Mutating a nanobody against a Myxococcia winged helix-turn-helix regulator

The surface this nanobody covered was a mostly helical patch on a winged helix-turn-helix transcriptional regulator from Myxococcia, with charged side chains lying alongside alanines, a leucine and a tyrosine. Every structure and binding effect below was computed rather than measured, so even the plausible ones are only predictions.

Target sequence: MPIKCDPPETDRGRIKRWKKTMKFTPDLDERAALLDVVAQSTRLRLFYLLDQLGEVCVCDLAEILGVTQSAVSQQLAKFKAYGLVAARRDNQTLFYRLSDGADVKLLRRVALAGLETQP

Starting nanobody: QVQLVESGGGLVQAGDSLTLSCAASGRTDDVNVMGWFRQHPGKEREFVASIRTKIGTTYYADSVKGRFTISRDDVKNMVYLQMNSLKPEDTAVYYCAAKVGFLGSGYPERYEYWGQGTQVTVSS

The predicted pose of the binder on its target:
Amino acid sequence: MPIKCDPPETDRGRIKRWKKTMKFTPDLDERAALLDVVAQSTRLRLFYLLDQLGEVCVCDLAEILGVTQSAVSQQLAKFKAYGLVAARRDNQTLFYRLSDGADVKLLRRVALAGLETQP
Amino acid sequence: QVQLVESGGGLVQAGDSLTLSCAASGRTDDVNVMGWFRQHPGKEREFVASIRTKIGTTYYADSVKGRFTISRDDVKNMVYLQMNSLKPEDTAVYYCAAKVGFLGSGYPERYEYWGQGTQVTVSS
Repeated sequence: MPIKCDPPETDRGRIKRWKKTMKFTPDLDERAALLDVVAQSTRLRLFYLLDQLGEVCVCDLAEILGVTQSAVSQQLAKFKAYGLVAARRDNQTLFYRLSDGADVKLLRRVALAGLETQP
Repeated sequence: QVQLVESGGGLVQAGDSLTLSCAASGRTDDVNVMGWFRQHPGKEREFVASIRTKIGTTYYADSVKGRFTISRDDVKNMVYLQMNSLKPEDTAVYYCAAKVGFLGSGYPERYEYWGQGTQVTVSS
């Protein structure tokens, strides 16, 4: 016999009231977009390295990740567009760090909690 | 520091259109969200609309959705609020605001920079 969605009548009334009062606010869309930035393996590894290393140059990030500096720079530009990193220039070298604030604090807890740190 | 200056407020009749402008100056590179809030007499500021300055994504309060449009001119560091089909309920002081963080664009306490406000009055 096929499974059907055939709930009791009292449950339908509750669901209709929930649908009428429940609003998916912009806050959820904002959170989804921010989480999506770190949901890709390459960007999650970059986020992790910035969390562990603090302020670090593009060349060191590229060396650790085994990719080109151009590839790292593109991912950092995305982080910067979402307010997740700050850059500091020292002569010809550009250093990045995670931004201070609630957004980065949230992402650390959601994406990195429970991971072991490098000694 | 970021400075924000609103303009374009005034007295209009119900059904009219009005465009508010917000000029941003100073260290605007760190700003990732700009928004419009409004304050009715005796009420707290309420969210109207926001725009992500780097990626262009917009959000609107339900009460203005379909009537108001937020937009940005990246070259001029200007943010606009196009208000169509204005109602007496839209009467308020409108504030431009800017923030660094990405989340929470609907909460006034999350914004670091504010303009002084511009009055919009919609008569019936």

Numbering is sequential along each chain, with no antibody scheme applied. In the starting model, the binder's CDR3 laid F102 and L103 against target E30 and L34, while both hydrogen bonded through the backbone to target D103. In CDR2, R52 formed a salt bridge with target E30, and K54 and I55 rested on target A81 and Y82, respectively. Each mutant was made from the baseline, meaning the best binder up to that point.

1. K54I with S105N matched the baseline in predicted binding, and neither mutation was kept. The isoleucine reached target K80 as well as A81, and the binder's D29 and N32 in CDR1 gained hydrogen bonds to the same stretch. The asparagine, however, only grazed target E30, where the serine had hydrogen bonded. Gains and losses may have cancelled.

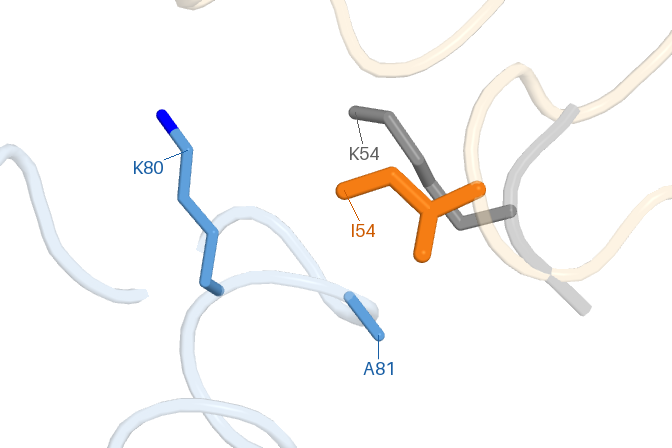
K54I beside target K80 and A81, with the old side chain in gray, the new one in orange and target residues in blue. Only one of the repeated predictions is pictured each time, with dashes for its possible hydrogen bonds; the text follows the consensus of the predictions, so the two can differ.

2. F102L lowered predicted affinity relative to the baseline and was dropped. The phenylalanine had lain against target E30, A33, L34 and Y82, whereas the leucine mutant could not be placed reliably. Leucine is also hydrophobic, so the missing ingredient was probably the ring's size and flat shape.

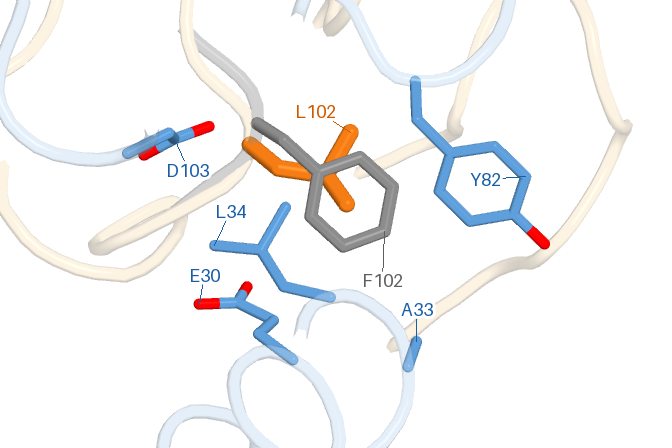
F102L among target E30, A33, L34, Y82 and D103.

3. Against the baseline, the I55L, V100E, F102Y mutant won on predicted affinity, and all three mutations were carried forward. The leucine touched target A81 in addition to Y82. The tyrosine reproduced the phenylalanine's contacts, and binder position 100 had no lasting contact before or after. The leucine's wider reach was the visible difference, but the gain could not be assigned to any one mutation.

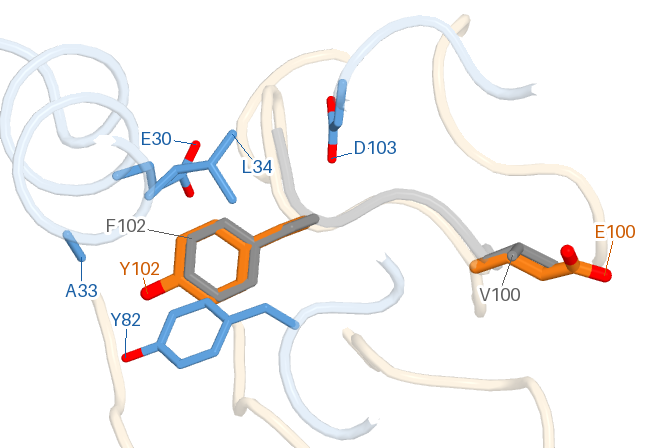
F102Y and V100E, shown with target E30, A33, L34, Y82 and D103.

4. Binding-wise, the K54Y, G106W mutant was predicted to be improved, and it became the baseline. Y54 spanned target K80 and A81. Where the glycine had made no steady contact, W106 covered target T25 and P26 and hydrogen bonded to target D27. Binder D29 and N32 also gained hydrogen bonds, while binder R52 and Y59 lost some packing. Both rings plausibly buried more surface at the edges of the site, though their contributions were not separated.

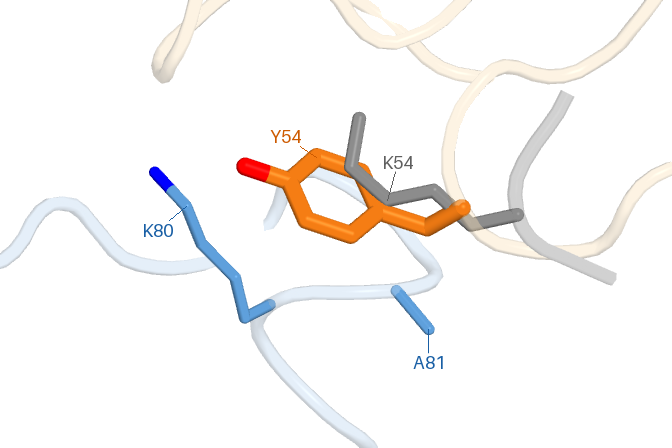
K54Y next to target K80 and A81.

5. Predicted affinity after Y102L was sharply reduced, so the tyrosine stayed. Its contacts with target E30, A33, L34 and Y82 gave way to an uncertain binding position. Leucine had now failed to replace either aromatic residue, and the added contacts elsewhere apparently could not compensate.

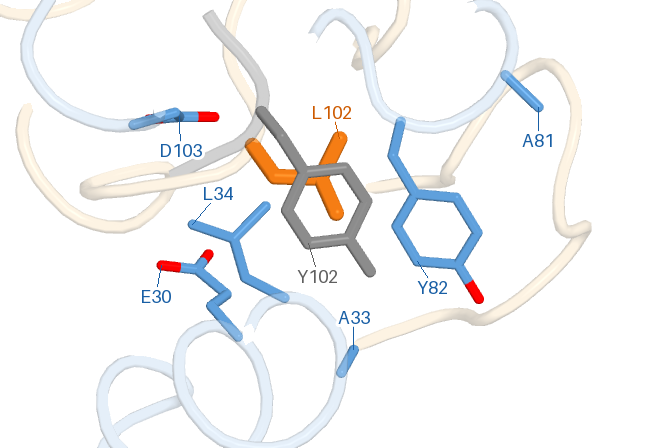
Y102L with target E30, A33, L34, A81, Y82 and D103.

6. R52Y with L55F underperformed the baseline by a wide predicted margin and was discarded. Y52 still touched and hydrogen bonded to target E30, but a neutral side chain could not keep the salt bridge. F55 met target A81 and Y82 as the leucine had. Elsewhere, binder Y102 lost target L34, and W106 lost its hydrogen bond to target D27. The missing charge, crowding by the larger rings, or both could have been responsible.

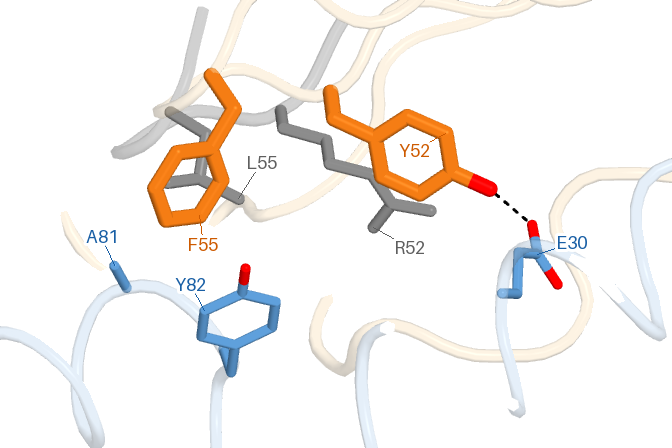
L55F and R52Y with target E30, A81 and Y82.

7. G101Q, Y102G and Y107H together greatly lowered predicted affinity, leaving the baseline as it was. Previously, G101 had brushed target D103, Y102 had occupied the patch around target L34, and Y107 had touched and hydrogen bonded to target D27. The mutant had no dependable placement. Removing the ring at 102 was a likely cause, though the other mutations may have contributed.

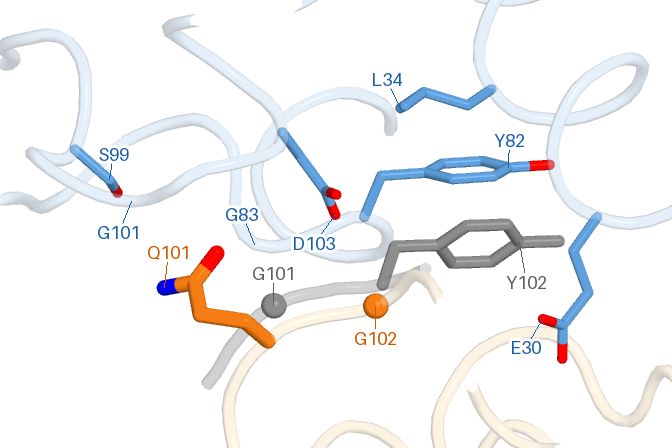
Y102G and G101Q with target residues including E30, L34, Y82 and D103.

8. The Y102M mutant lost to the baseline on predicted affinity and was set aside. Methionine retained the contact with target Y82 and the backbone hydrogen bond to target D103, but gave up target E30, A33 and L34. A flexible chain seemed able to reach one side of this patch without spanning it as a ring did.

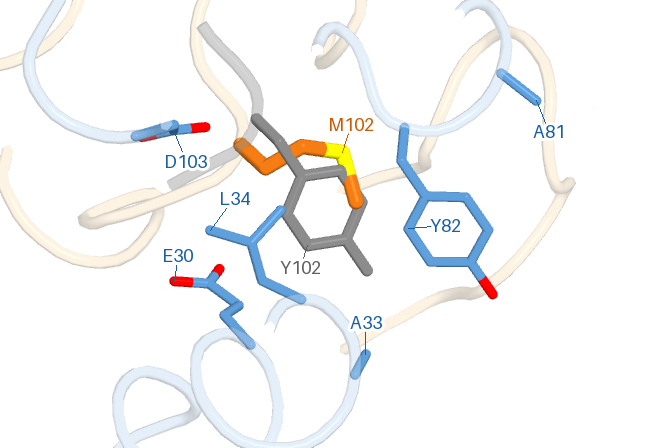
Y102M among target E30, A33, L34, A81, Y82 and D103.

9. In modelled binding, the L55I, Y102A mutant was severely impaired, and it was not kept. L55 had covered target A81 and Y82, and Y102 had bridged target L34 and Y82, but the new contacts could not be trusted. Since isoleucine had been compatible with the starting complex, cutting the ring down to a methyl group was the stronger suspect.

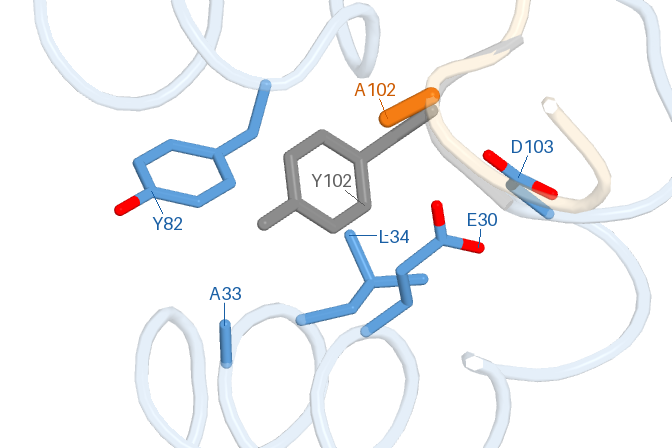
Y102A laid onto the earlier design's pose, with target E30, A33, L34, Y82 and D103.

10. Computed affinity after N32T, Y102T and G104L was greatly reduced, and the baseline held. All three original residues had been engaged: N32 hydrogen bonded to the backbone of target A81, Y102 supplied its ring, and G104 made a backbone hydrogen bond to target E30. No reliable complex emerged. Threonine was probably too small at 102, and leucine may have crowded the loop, but neither effect was isolated.

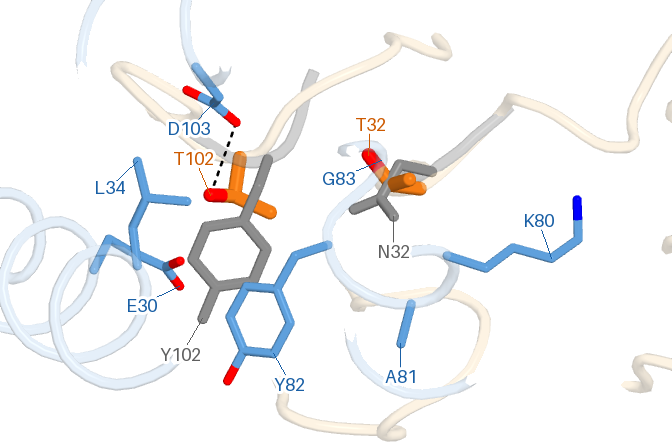
Y102T and N32T with target residues including E30, L34, A81 and Y82.

11. L55V underperformed the baseline in predicted binding, so the leucine was retained. Valine kept target Y82 but fell short of A81, and the neighbouring binder Y54 lost target K80. New packing by binder R52 and Y59 did not make up the difference. This single mutation suggested that leucine's extra length was useful.

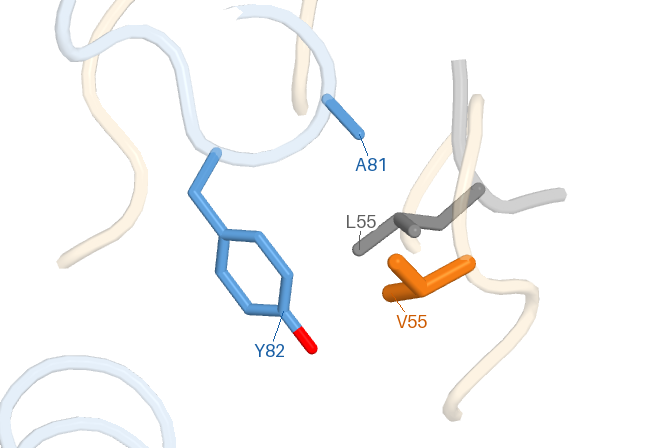
L55V beside target A81 and Y82.

12. V33A raised predicted affinity over the baseline and was adopted. Neither side chain at this CDR1 position made steady contact with the target, so direct contacts did not explain the gain. Binder S105 and W106 picked up contacts with target E30, while binder Y59 lost target P26. The smaller residue may have let CDR3 settle differently.

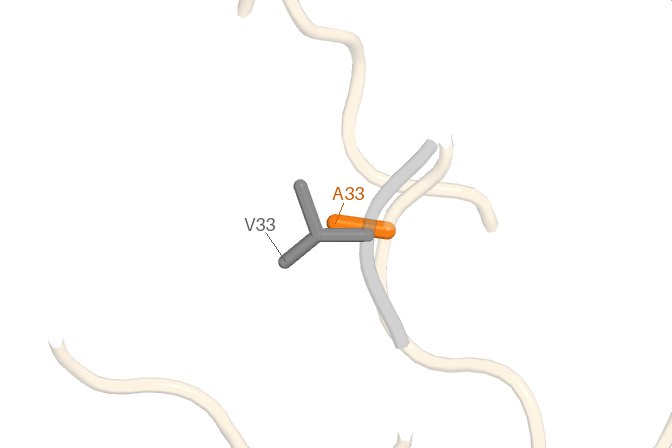
V33A in the binder, with no target residue close enough to be drawn.

13. Against the baseline, the S105I mutant won on predicted affinity and took its place. Isoleucine preserved the backbone hydrogen bond to target E30 but lacked the one from serine's hydroxyl, and binder W106 lost its hydrogen bond to target D27. The contacts therefore offered no explanation. A beta-branched residue might have steadied the loop, but that was only a guess.

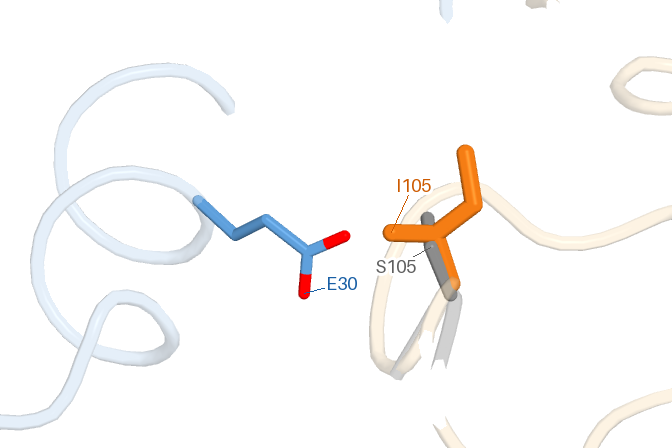
S105I next to target E30.

14. Binding-wise, the D29W, Y102N, L103H mutant was predicted to be heavily impaired, and it was dropped. Binder D29 had made a backbone hydrogen bond to target K80, and L103 had nestled against target E30, R31, L34 and D103 alongside the ring of Y102. The mutant's position on the target was uncertain. Making both CDR3 residues more polar probably suited target L34 poorly, although the tryptophan's part was unknown.

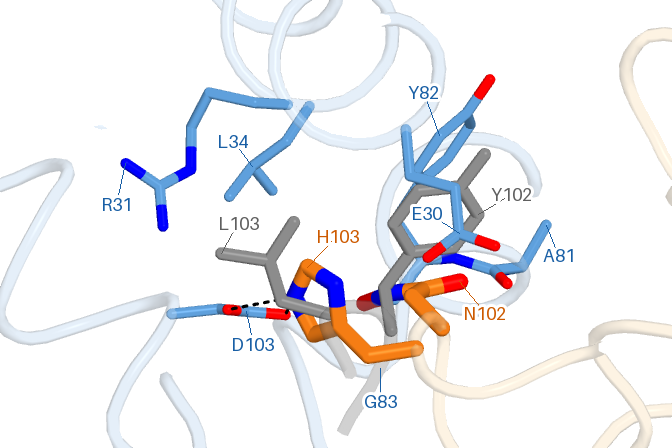
Y102N and L103H with target residues including E30, R31, L34, Y82 and D103.

15. Predicted affinity after Y102F was essentially unchanged, and the baseline kept its tyrosine. Phenylalanine met the same target residues, E30, A33, L34 and Y82, and preserved the backbone hydrogen bond to target D103. The hydroxyl thus seemed dispensable, hinting that the third mutant's gain had come from its other mutations.

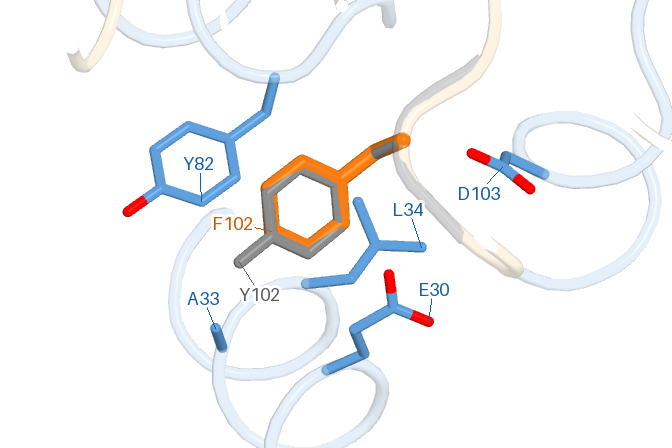
Y102F among target E30, A33, L34, Y82 and D103.

16. Y102K fell far below the baseline in predicted binding and was rejected. The tyrosine had fitted between target L34 and Y82, but the lysine mutant found no convincing arrangement. Lysine lacked the flat ring, and its charge would probably have been costly to bury there, even with acidic target residues nearby.

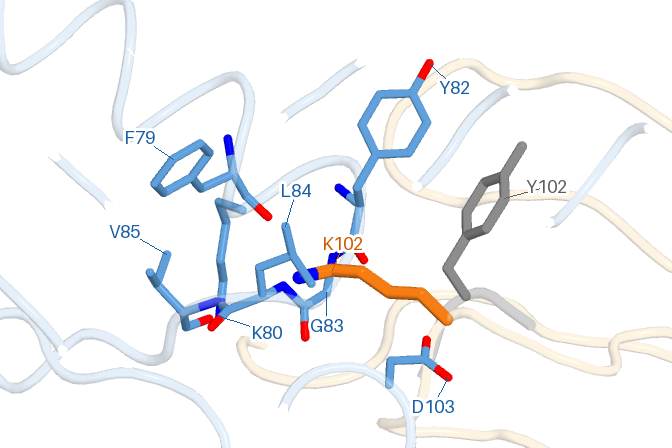
Y102K laid onto the earlier design's pose, with target residues including F79, Y82, L84 and D103.

17. R110K kept predicted affinity at about baseline and was not adopted. The arginine in CDR3 had formed a salt bridge with target D103, while the lysine made no persistent contact. That bridge apparently contributed little, as is common for ion pairs exposed to water.

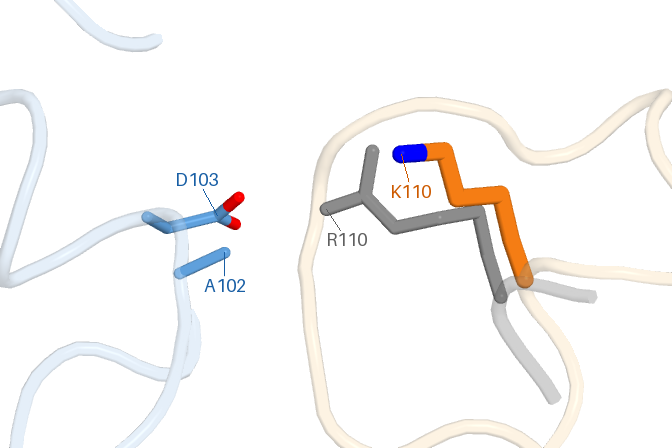
R110K with target A102 and D103.

The best design overall was mutant 13, carrying V33A, K54Y, I55L, V100E, F102Y, S105I and G106W. It was predicted to bind far better than the start, and its interface was modelled with confidence.

Final nanobody: QVQLVESGGGLVQAGDSLTLSCAASGRTDDVNAMGWFRQHPGKEREFVASIRTYLGTTYYADSVKGRFTISRDDVKNMVYLQMNSLKPEDTAVYYCAAKEGYLGIWYPERYEYWGQGTQVTVSS

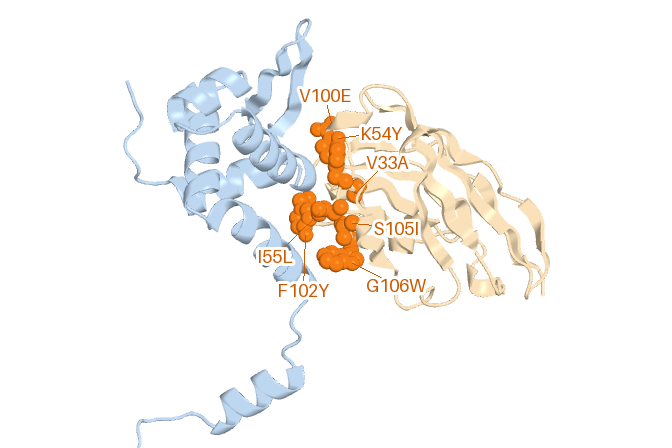
The whole final complex, with the target in pale blue, the binder in pale orange and side chains that differ from the start as orange spheres.

For this target, the predictions most clearly favored an aromatic ring at binder position 102, either phenylalanine or tyrosine, spanning target E30, A33, L34 and Y82. They also preferred leucine to valine at binder position 55, where it reached both target A81 and Y82. The best design kept hydrophobic L103 against target L34, positive R52 and small G104 at target E30, and Y107 at target D27, although those positions were only ever changed in combination.

Around that core, the predictions favored the aromatic pair Y54 and W106, covering target K80 and A81 on one side and target P26, D27 and E30 on the other. They also favored alanine at binder position 33 and isoleucine at 105, for reasons the contacts left unclear, while arginine and lysine served about equally at 110. The changes to avoid, going by these models, were shortening L55, combining R52Y with L55F, and above all replacing the ring at 102 with an aliphatic, small, polar or charged side chain.